A tyrosine at the start of a helix, close to the N-terminus, is the landmark of this site on an SprT-like domain-containing protein from the Patescibacteria group. The binder is a 79-residue minibinder. All structures and binding outcomes here are computed, not measured.

Target sequence: MEISYFDQKVQAVCDQALKLIGLDKLKFRPMRRRNDRLNTKRGFVIGRTNLKTGLITIDIWTPKFRKPKAVASILRTLAHEAAHHQKPPYRSRFRGHLINRGHYPIFYRQVTRNIKKLKKDKILGSYFIK

Starting binder: MKRREADILQRPADDGVYLEVIAFVDDEPPITVHVRADDFEAGLAAVKQILRALGFSSAHVFRLNEATGKTKIELLPVL

Structure prediction before any mutation:
């Protein structure tokens, strides 16, 4: 099976990003192939992480036209998914019910810290410059 | 929407070094150049001359470790 240049590039970029964030034991893989079609008229997942295996998957192709995504967009999603390993979901009570909270203020601050680390890097930071 | 980015990807090769160069200028179609050389430094020297001629000052180099199959990203000054 032939790997496109964009798959090779993004794999290397994301591996380095995880190292910079201090999570080099996590793994990154593309979520979908270029030719996988999405129903863009409905909700769809562009990033996911498995907290048990440490696998992060991100769709590296644009939803409708399946073109290479901007690397900065991929890195922002990676920073988000990586943050779930740093500030894990927790359970809390709301009106007598246990709910699972995955996205909360401390989590979002971690996402910001991850992005700042990537922006400061002399290699990867260039992707965040317009 | 100013975009001037260049990538130098080391691709698998049976002999010597194979570098695929992809240069992006604004919204124009990317320029692709294939360079083959006896070793990595010879390949990079040729690519640097091409990128200078195209007006680039730096590029990201994606270096292939053929033993592991993994690719590592580095920043390359072209000037």
């Amino acid at each position: 099976m032939e790997i496109s240049y964009f798959d090779q590039k993004v794999q290397a970029v994301c591996d380095q990003a995880l190292k910079l964030i201090g999570l080099d034991k996590l793994k990154f893989r593309p979520m979908r192939r270029r030719n996988d079609r999405l129903n863009t008229k409905r909700g769809f997942v562009i990033g996911r992480t498995n907290l048990k295996t440490g696998l992060i998957t991100i769709d590296i192709w644009t939803p409708k036209f399946r073109k290479p995504k901007a690397v900065a967009s991929i890195l922002r999603t990676l920073a988000h998914e990586a943050a779930h390993h740093q500030k894990p979901p927790y359970r809390s009570r709301f009106r007598g019910h246990l709910i699972n909270r995955g996205h909360y203020p401390i989590f979002y601050r971690q996402v910001t810290r991850n992005i700042k680390k990537l922006k400061k890097d002399k290699i990867l930071g260039s992707y965040f410059i317009k | 929407m100013k975009r001037r980015e260049a990538d130098i990807l080391q691709r698998p090769a049976d002999d010597g070094v194979y570098l695929e160069v992809i240069a992006f200028v604004d919204d124009e179609p990317p320029i692709t150049v294939h360079v083959r050389a006896d070793d990595f430094e010879a390949g990079l020297a040729a690519v640097k001359q091409i990128l200078r001629a195209l007006g680039f000052s730096s590029a990201h180099v994606f270096r292939l470790n053929e033993a592991t199959g993994k690719t590592k990203i580095e920043l390359l000054p072209v000037l």

Each design makes one mutation in the template, meaning the best binder so far. The first template is the starting sequence, which the model cannot place on the target with confidence.

Q10R puts a positive charge on the binder's first strand, where the glutamine has no contacts we can trust. The mutation is predicted to be neutral. The placement remains uncertain, and Q10 stays.

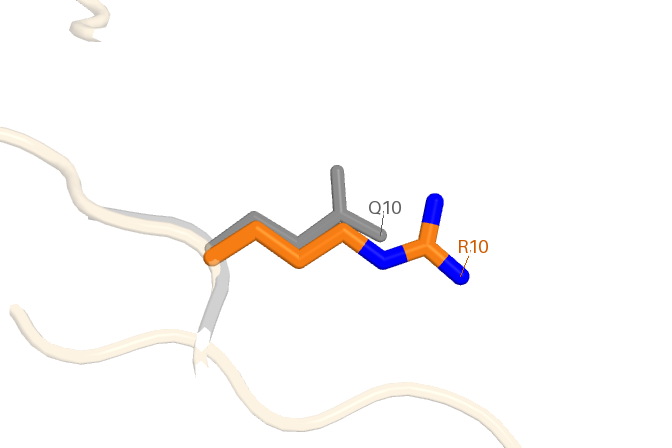
Q10R, with no target residue near enough to draw; close-ups show the old side chain in gray, the new one in orange and target residues in blue. In every panel, a dashed line is a polar contact in that particular model; the discussion ignores those that don't recur across predictions.

T71F swaps a small polar residue on the fifth strand, also without reliable contacts, for a large aromatic one. The design ranks about level with the template. The added hydrophobic surface brings no well-defined complex.

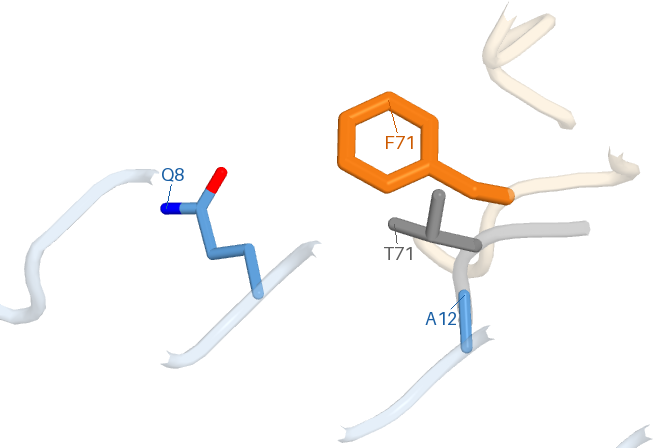
T71F, shown with target Q8 and A12.

T71S takes the same threonine the other way, keeping its hydroxyl and removing its methyl. By the model, this design is about as likely to bind as the template. With the docking still unsettled, neither substitution says much about what this position prefers.

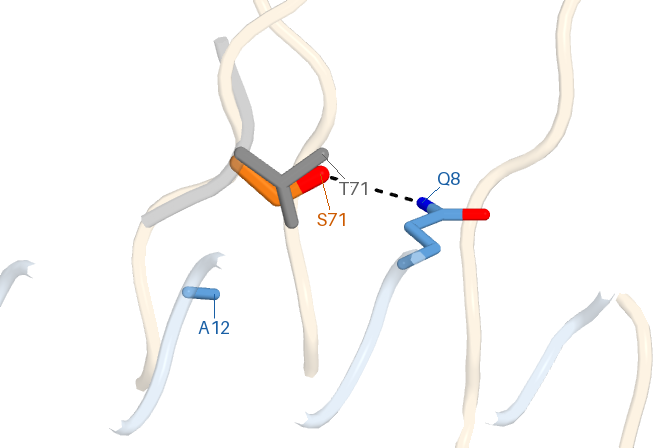
T71S beside target Q8 and A12.

E74V replaces a fifth-strand glutamate, whose partners are likewise unknown, with a branched hydrophobic residue. It ranks lower and is dropped. Valine generally suits strands, but there is no dependable interface before or after to explain the result.

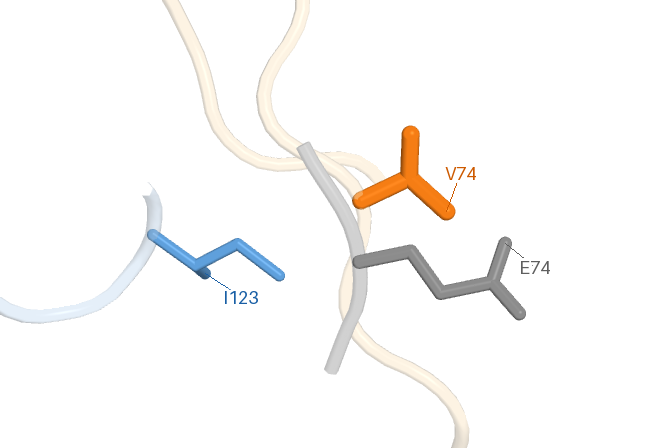
E74V with target I123.

Y18R exchanges an aromatic ring on the second strand, again with no assignable contacts, for a long, positively charged side chain. The design is far more likely to bind, by the model, and becomes the template. There is now a well-defined complex, in which R18 forms a salt bridge with target E2. That charge pair probably helps fix the binder's orientation against the target's N-terminal loop.

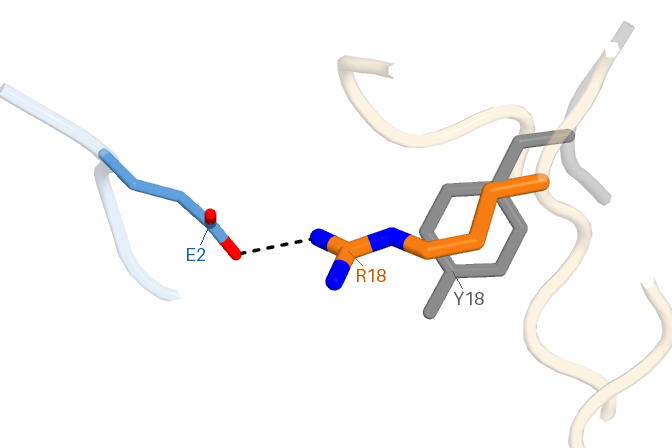
Y18R and target E2.

L9F enlarges a first-strand leucine that rests against Y5 and K9 on the target helix. The mutation is predicted to be strongly deleterious. The model can no longer dock the binder reliably, perhaps because a rigid ring fits poorly in the space the leucine occupies. The template keeps its leucine.

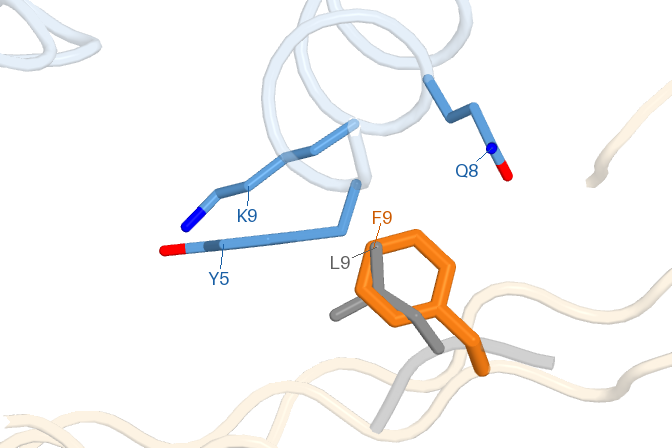
L9F among target Y5, Q8 and K9.

L75F makes the same substitution on the fifth strand, where the leucine lies against target K122. This design ranks lower than the template. F75 only grazes target I123. Elsewhere, binder L9 trades target K9 for Q8, and binder R11 and E20 lose their packing against target Y5. The ring may be nudging the whole sheet out of its preferred position.

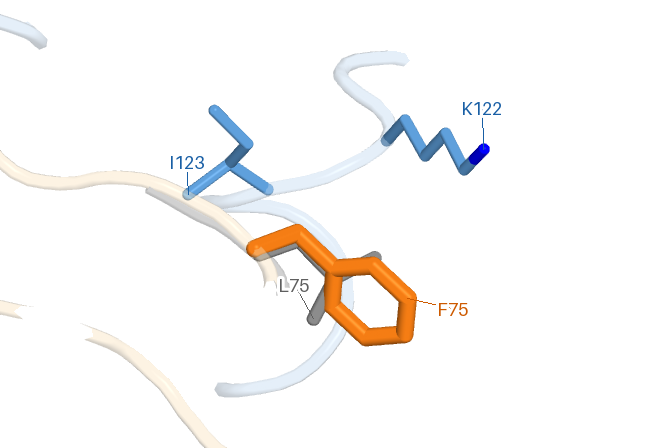
L75F with target K122 and I123.

T71P revisits a threonine that, in the current template, hydrogen-bonds to target Q8 and sits against both Q8 and A12. The model finds the design much less likely to bind, and gives it no trustworthy placement. Proline lacks both the hydroxyl and the backbone NH, so it probably costs the hydrogen bond and distorts the strand. The neutral results for T71F and T71S come from a template with no settled interface to lose.

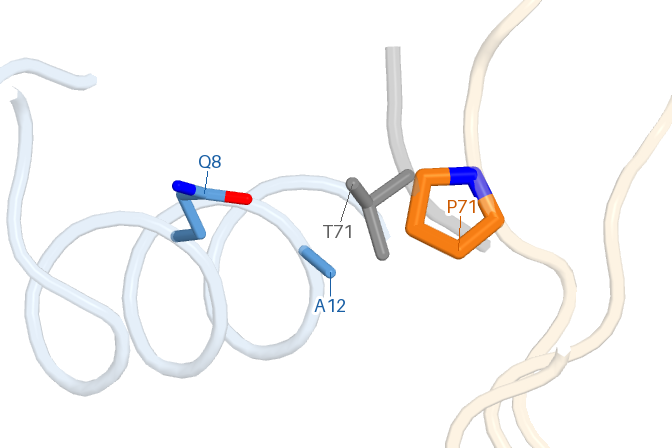
T71P next to target Q8 and A12.

H60G removes a fourth-strand side chain that hydrogen-bonds to target S126 and the backbone of target I123, while leaning on target Y127. It ranks far lower, and the complex becomes uncertain. Histidine offers a flat ring and polar nitrogens together, which likely anchors the binder to the target's C-terminal segment. Glycine supplies neither and may loosen the strand too.

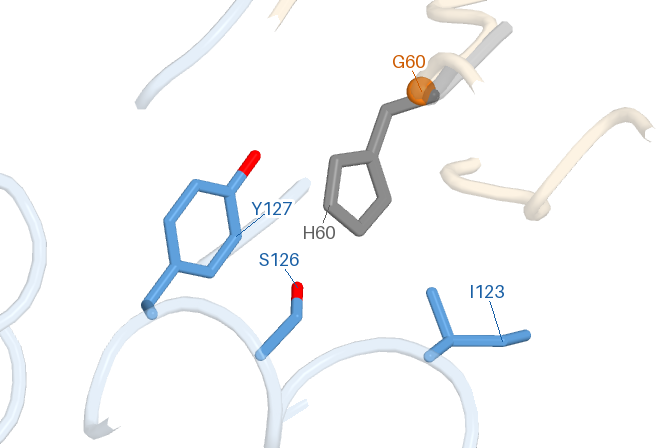
H60G overlaid on the template's pose, with target I123, S126 and Y127.

F62Y adds a hydroxyl to a fourth-strand ring that contacts target K9, A12 and V13. The mutation is predicted to be deleterious. Y62 gains a hydrogen bond to target Y127 and keeps K9 and A12, but loses V13. Binder I73 also shifts from target Q16 to A12 and V13. A plausible reading is that the new bond does not repay the cost of fitting a polar group into a largely nonpolar patch.

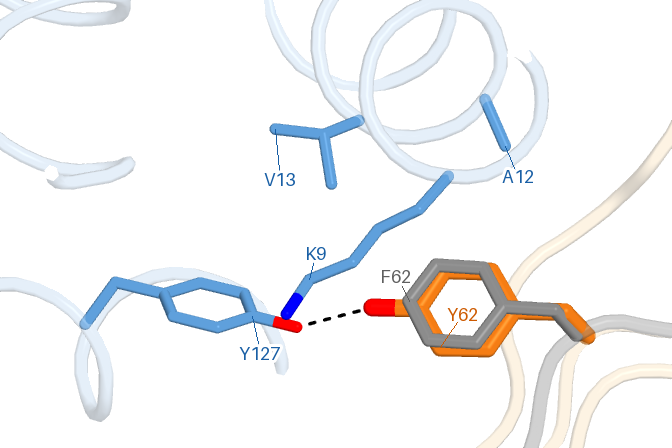
F62Y with target K9, A12, V13 and Y127.

L9M gives the leucine that touches target Y5 and K9 a longer, unbranched replacement. The design ranks higher, so the template now carries L9M/Y18R. M9 keeps both contacts and reaches target Q8 as well, although binder D7 stops packing against target K9. Set beside L9F, this suggests that a flexible hydrophobic chain can follow the helix surface where a ring cannot.

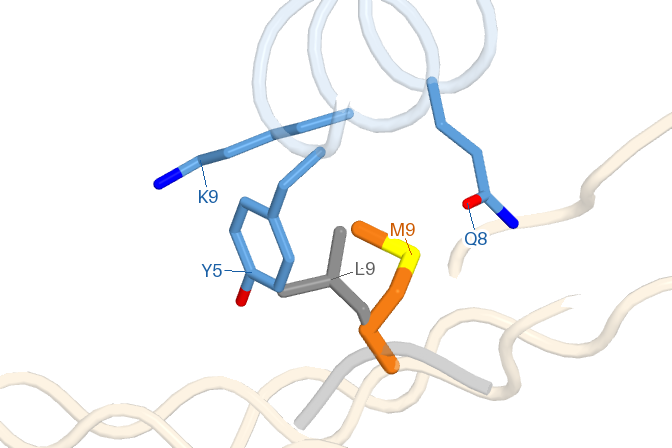
L9M among target Y5, Q8 and K9.

I22V trims a carbon from a second-strand residue in contact with target Y5. The ranking hardly moves, and I22 stays. Valine still reaches the tyrosine, and binder D7 picks up a hydrogen bond and packing with it, so the extra carbon seems dispensable.

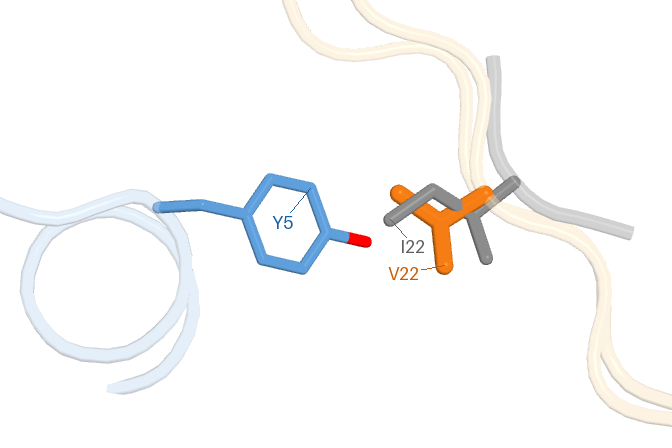
I22V beside target Y5.

R11F changes a binder loop arginine with several target partners: it forms a salt bridge with E2, hydrogen-bonds to Q8 and the backbone of I3, and lies against Y5. The design is far less likely to bind, by the model. No reliable docking remains. Phenylalanine has neither the charge nor the side-chain hydrogen-bond donors, which probably accounts for the loss.

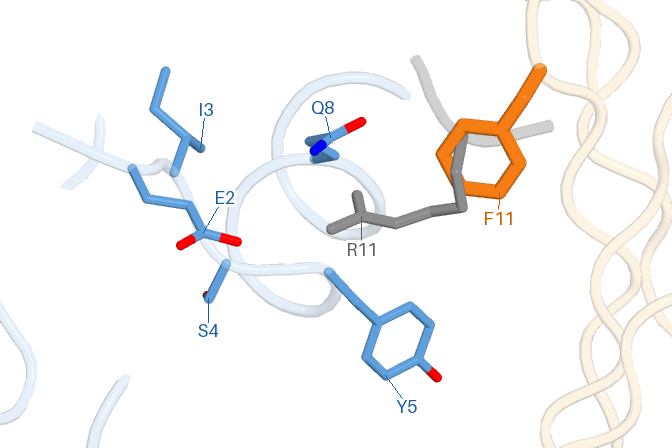
R11F with target E2, I3, S4, Y5 and Q8.

V47S puts a small polar residue in the binder's helix, where the valine makes no consistent contact with the target. It is predicted to be beneficial, and the template becomes L9M/Y18R/V47S. The serine has no lasting target contact either. Elsewhere, binder D7 gains a hydrogen bond and packing with target Y5, binder H60 regains its hydrogen bond to target S126, and binder E20 loses contact with Y5. A small adjustment of the fold could be responsible, but the contacts do not establish a cause.

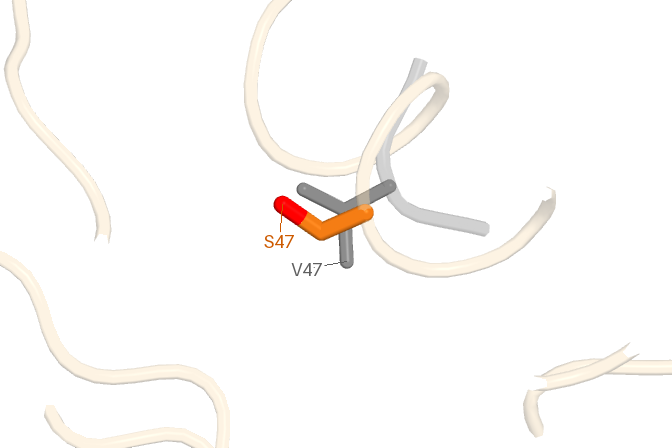
V47S, with no target residue close enough to show.

R11M puts a flexible, uncharged chain in place of the arginine that engages target E2, I3, Y5 and Q8. This ranks far below the template. M11 touches only target Q8. The salt bridge from binder R18 to target E2 also goes, along with binder H60's packing against target I123 and binder T71's hydrogen bond to Q8, while binder I73 gains target A12 and V13. Together with R11F, this suggests that arginine's polar head helps hold the wider interface in register.

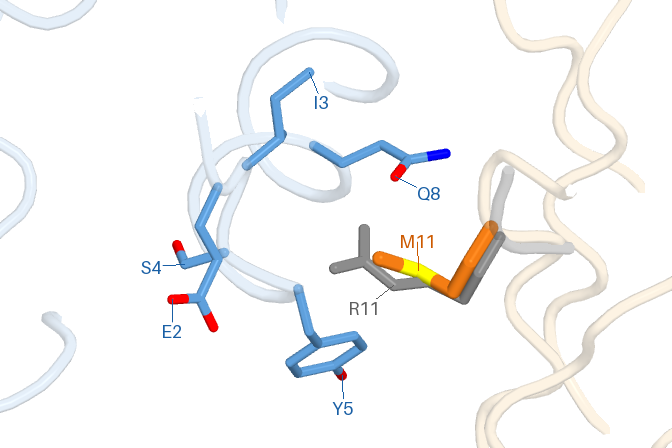
R11M with target E2, I3, S4, Y5 and Q8.

E74Q removes the charge from a glutamate that just brushes target I123. The predicted effect is neutral, and E74 is retained. Glutamine makes the same marginal contact. The charge appears unnecessary, and E74V may reflect a preference for a long polar residue, though that mutation was made in a different template.

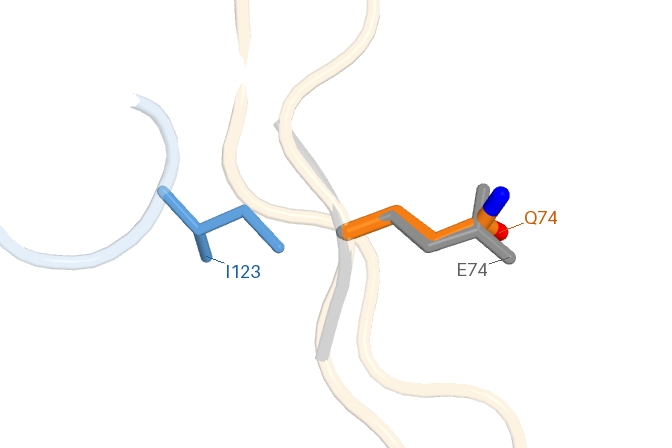
E74Q near target I123.

D7S shortens and neutralizes a first-strand aspartate that forms a salt bridge with target K9 and both touches and hydrogen-bonds to target Y5. The design ranks about the same, leaving the template unchanged. S7 hydrogen-bonds to K9, while binder E5 takes up a salt bridge with that lysine and contacts target Y127. Binder I73 moves from target Q16 to A12, and binder M1 and T71 lose packing with target K130 and Q8, respectively. The nearby glutamate probably compensates for the missing aspartate.

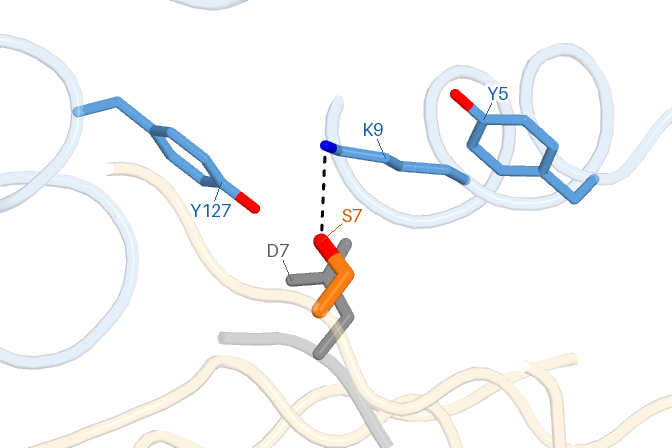
D7S with target Y5, K9 and Y127.

The best design overall is L9M/Y18R/V47S, which ranks far higher than the start and has a confidently predicted interface.

Final binder: MKRREADIMQRPADDGVRLEVIAFVDDEPPITVHVRADDFEAGLAASKQILRALGFSSAHVFRLNEATGKTKIELLPVL

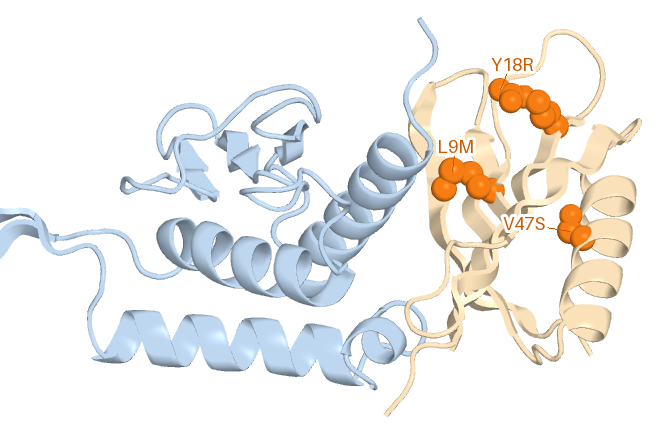
The final complex, with the target in pale blue, the binder in pale orange and the side chains of L9M/Y18R/V47S as orange spheres.

For this target, the predictions favor a sheet laid across the helix bearing Y5, with polar anchors on either side. At the target's N-terminal loop, they favor arginines at binder positions 11 and 18, both paired with target E2. At the C-terminal segment, they favor histidine at binder position 60, meeting target I123, S126 and Y127.

Along the target helix, the preferred binder residues are a flexible methionine at 9, phenylalanine at 62 over target K9 and A12, and threonine at 71 hydrogen-bonding to target Q8. Away from the interface, serine is favored over valine at binder position 47, for unclear reasons. There is some freedom at binder positions 7, 22 and 74, which accept serine, valine and glutamine, respectively.

The binder changes to avoid, by the model, are hydrophobic replacements for R11, phenylalanine at 9 or 75, a ring hydroxyl at 62, glycine at 60, proline at 71 and, on the evidence of the starting template alone, valine at 74.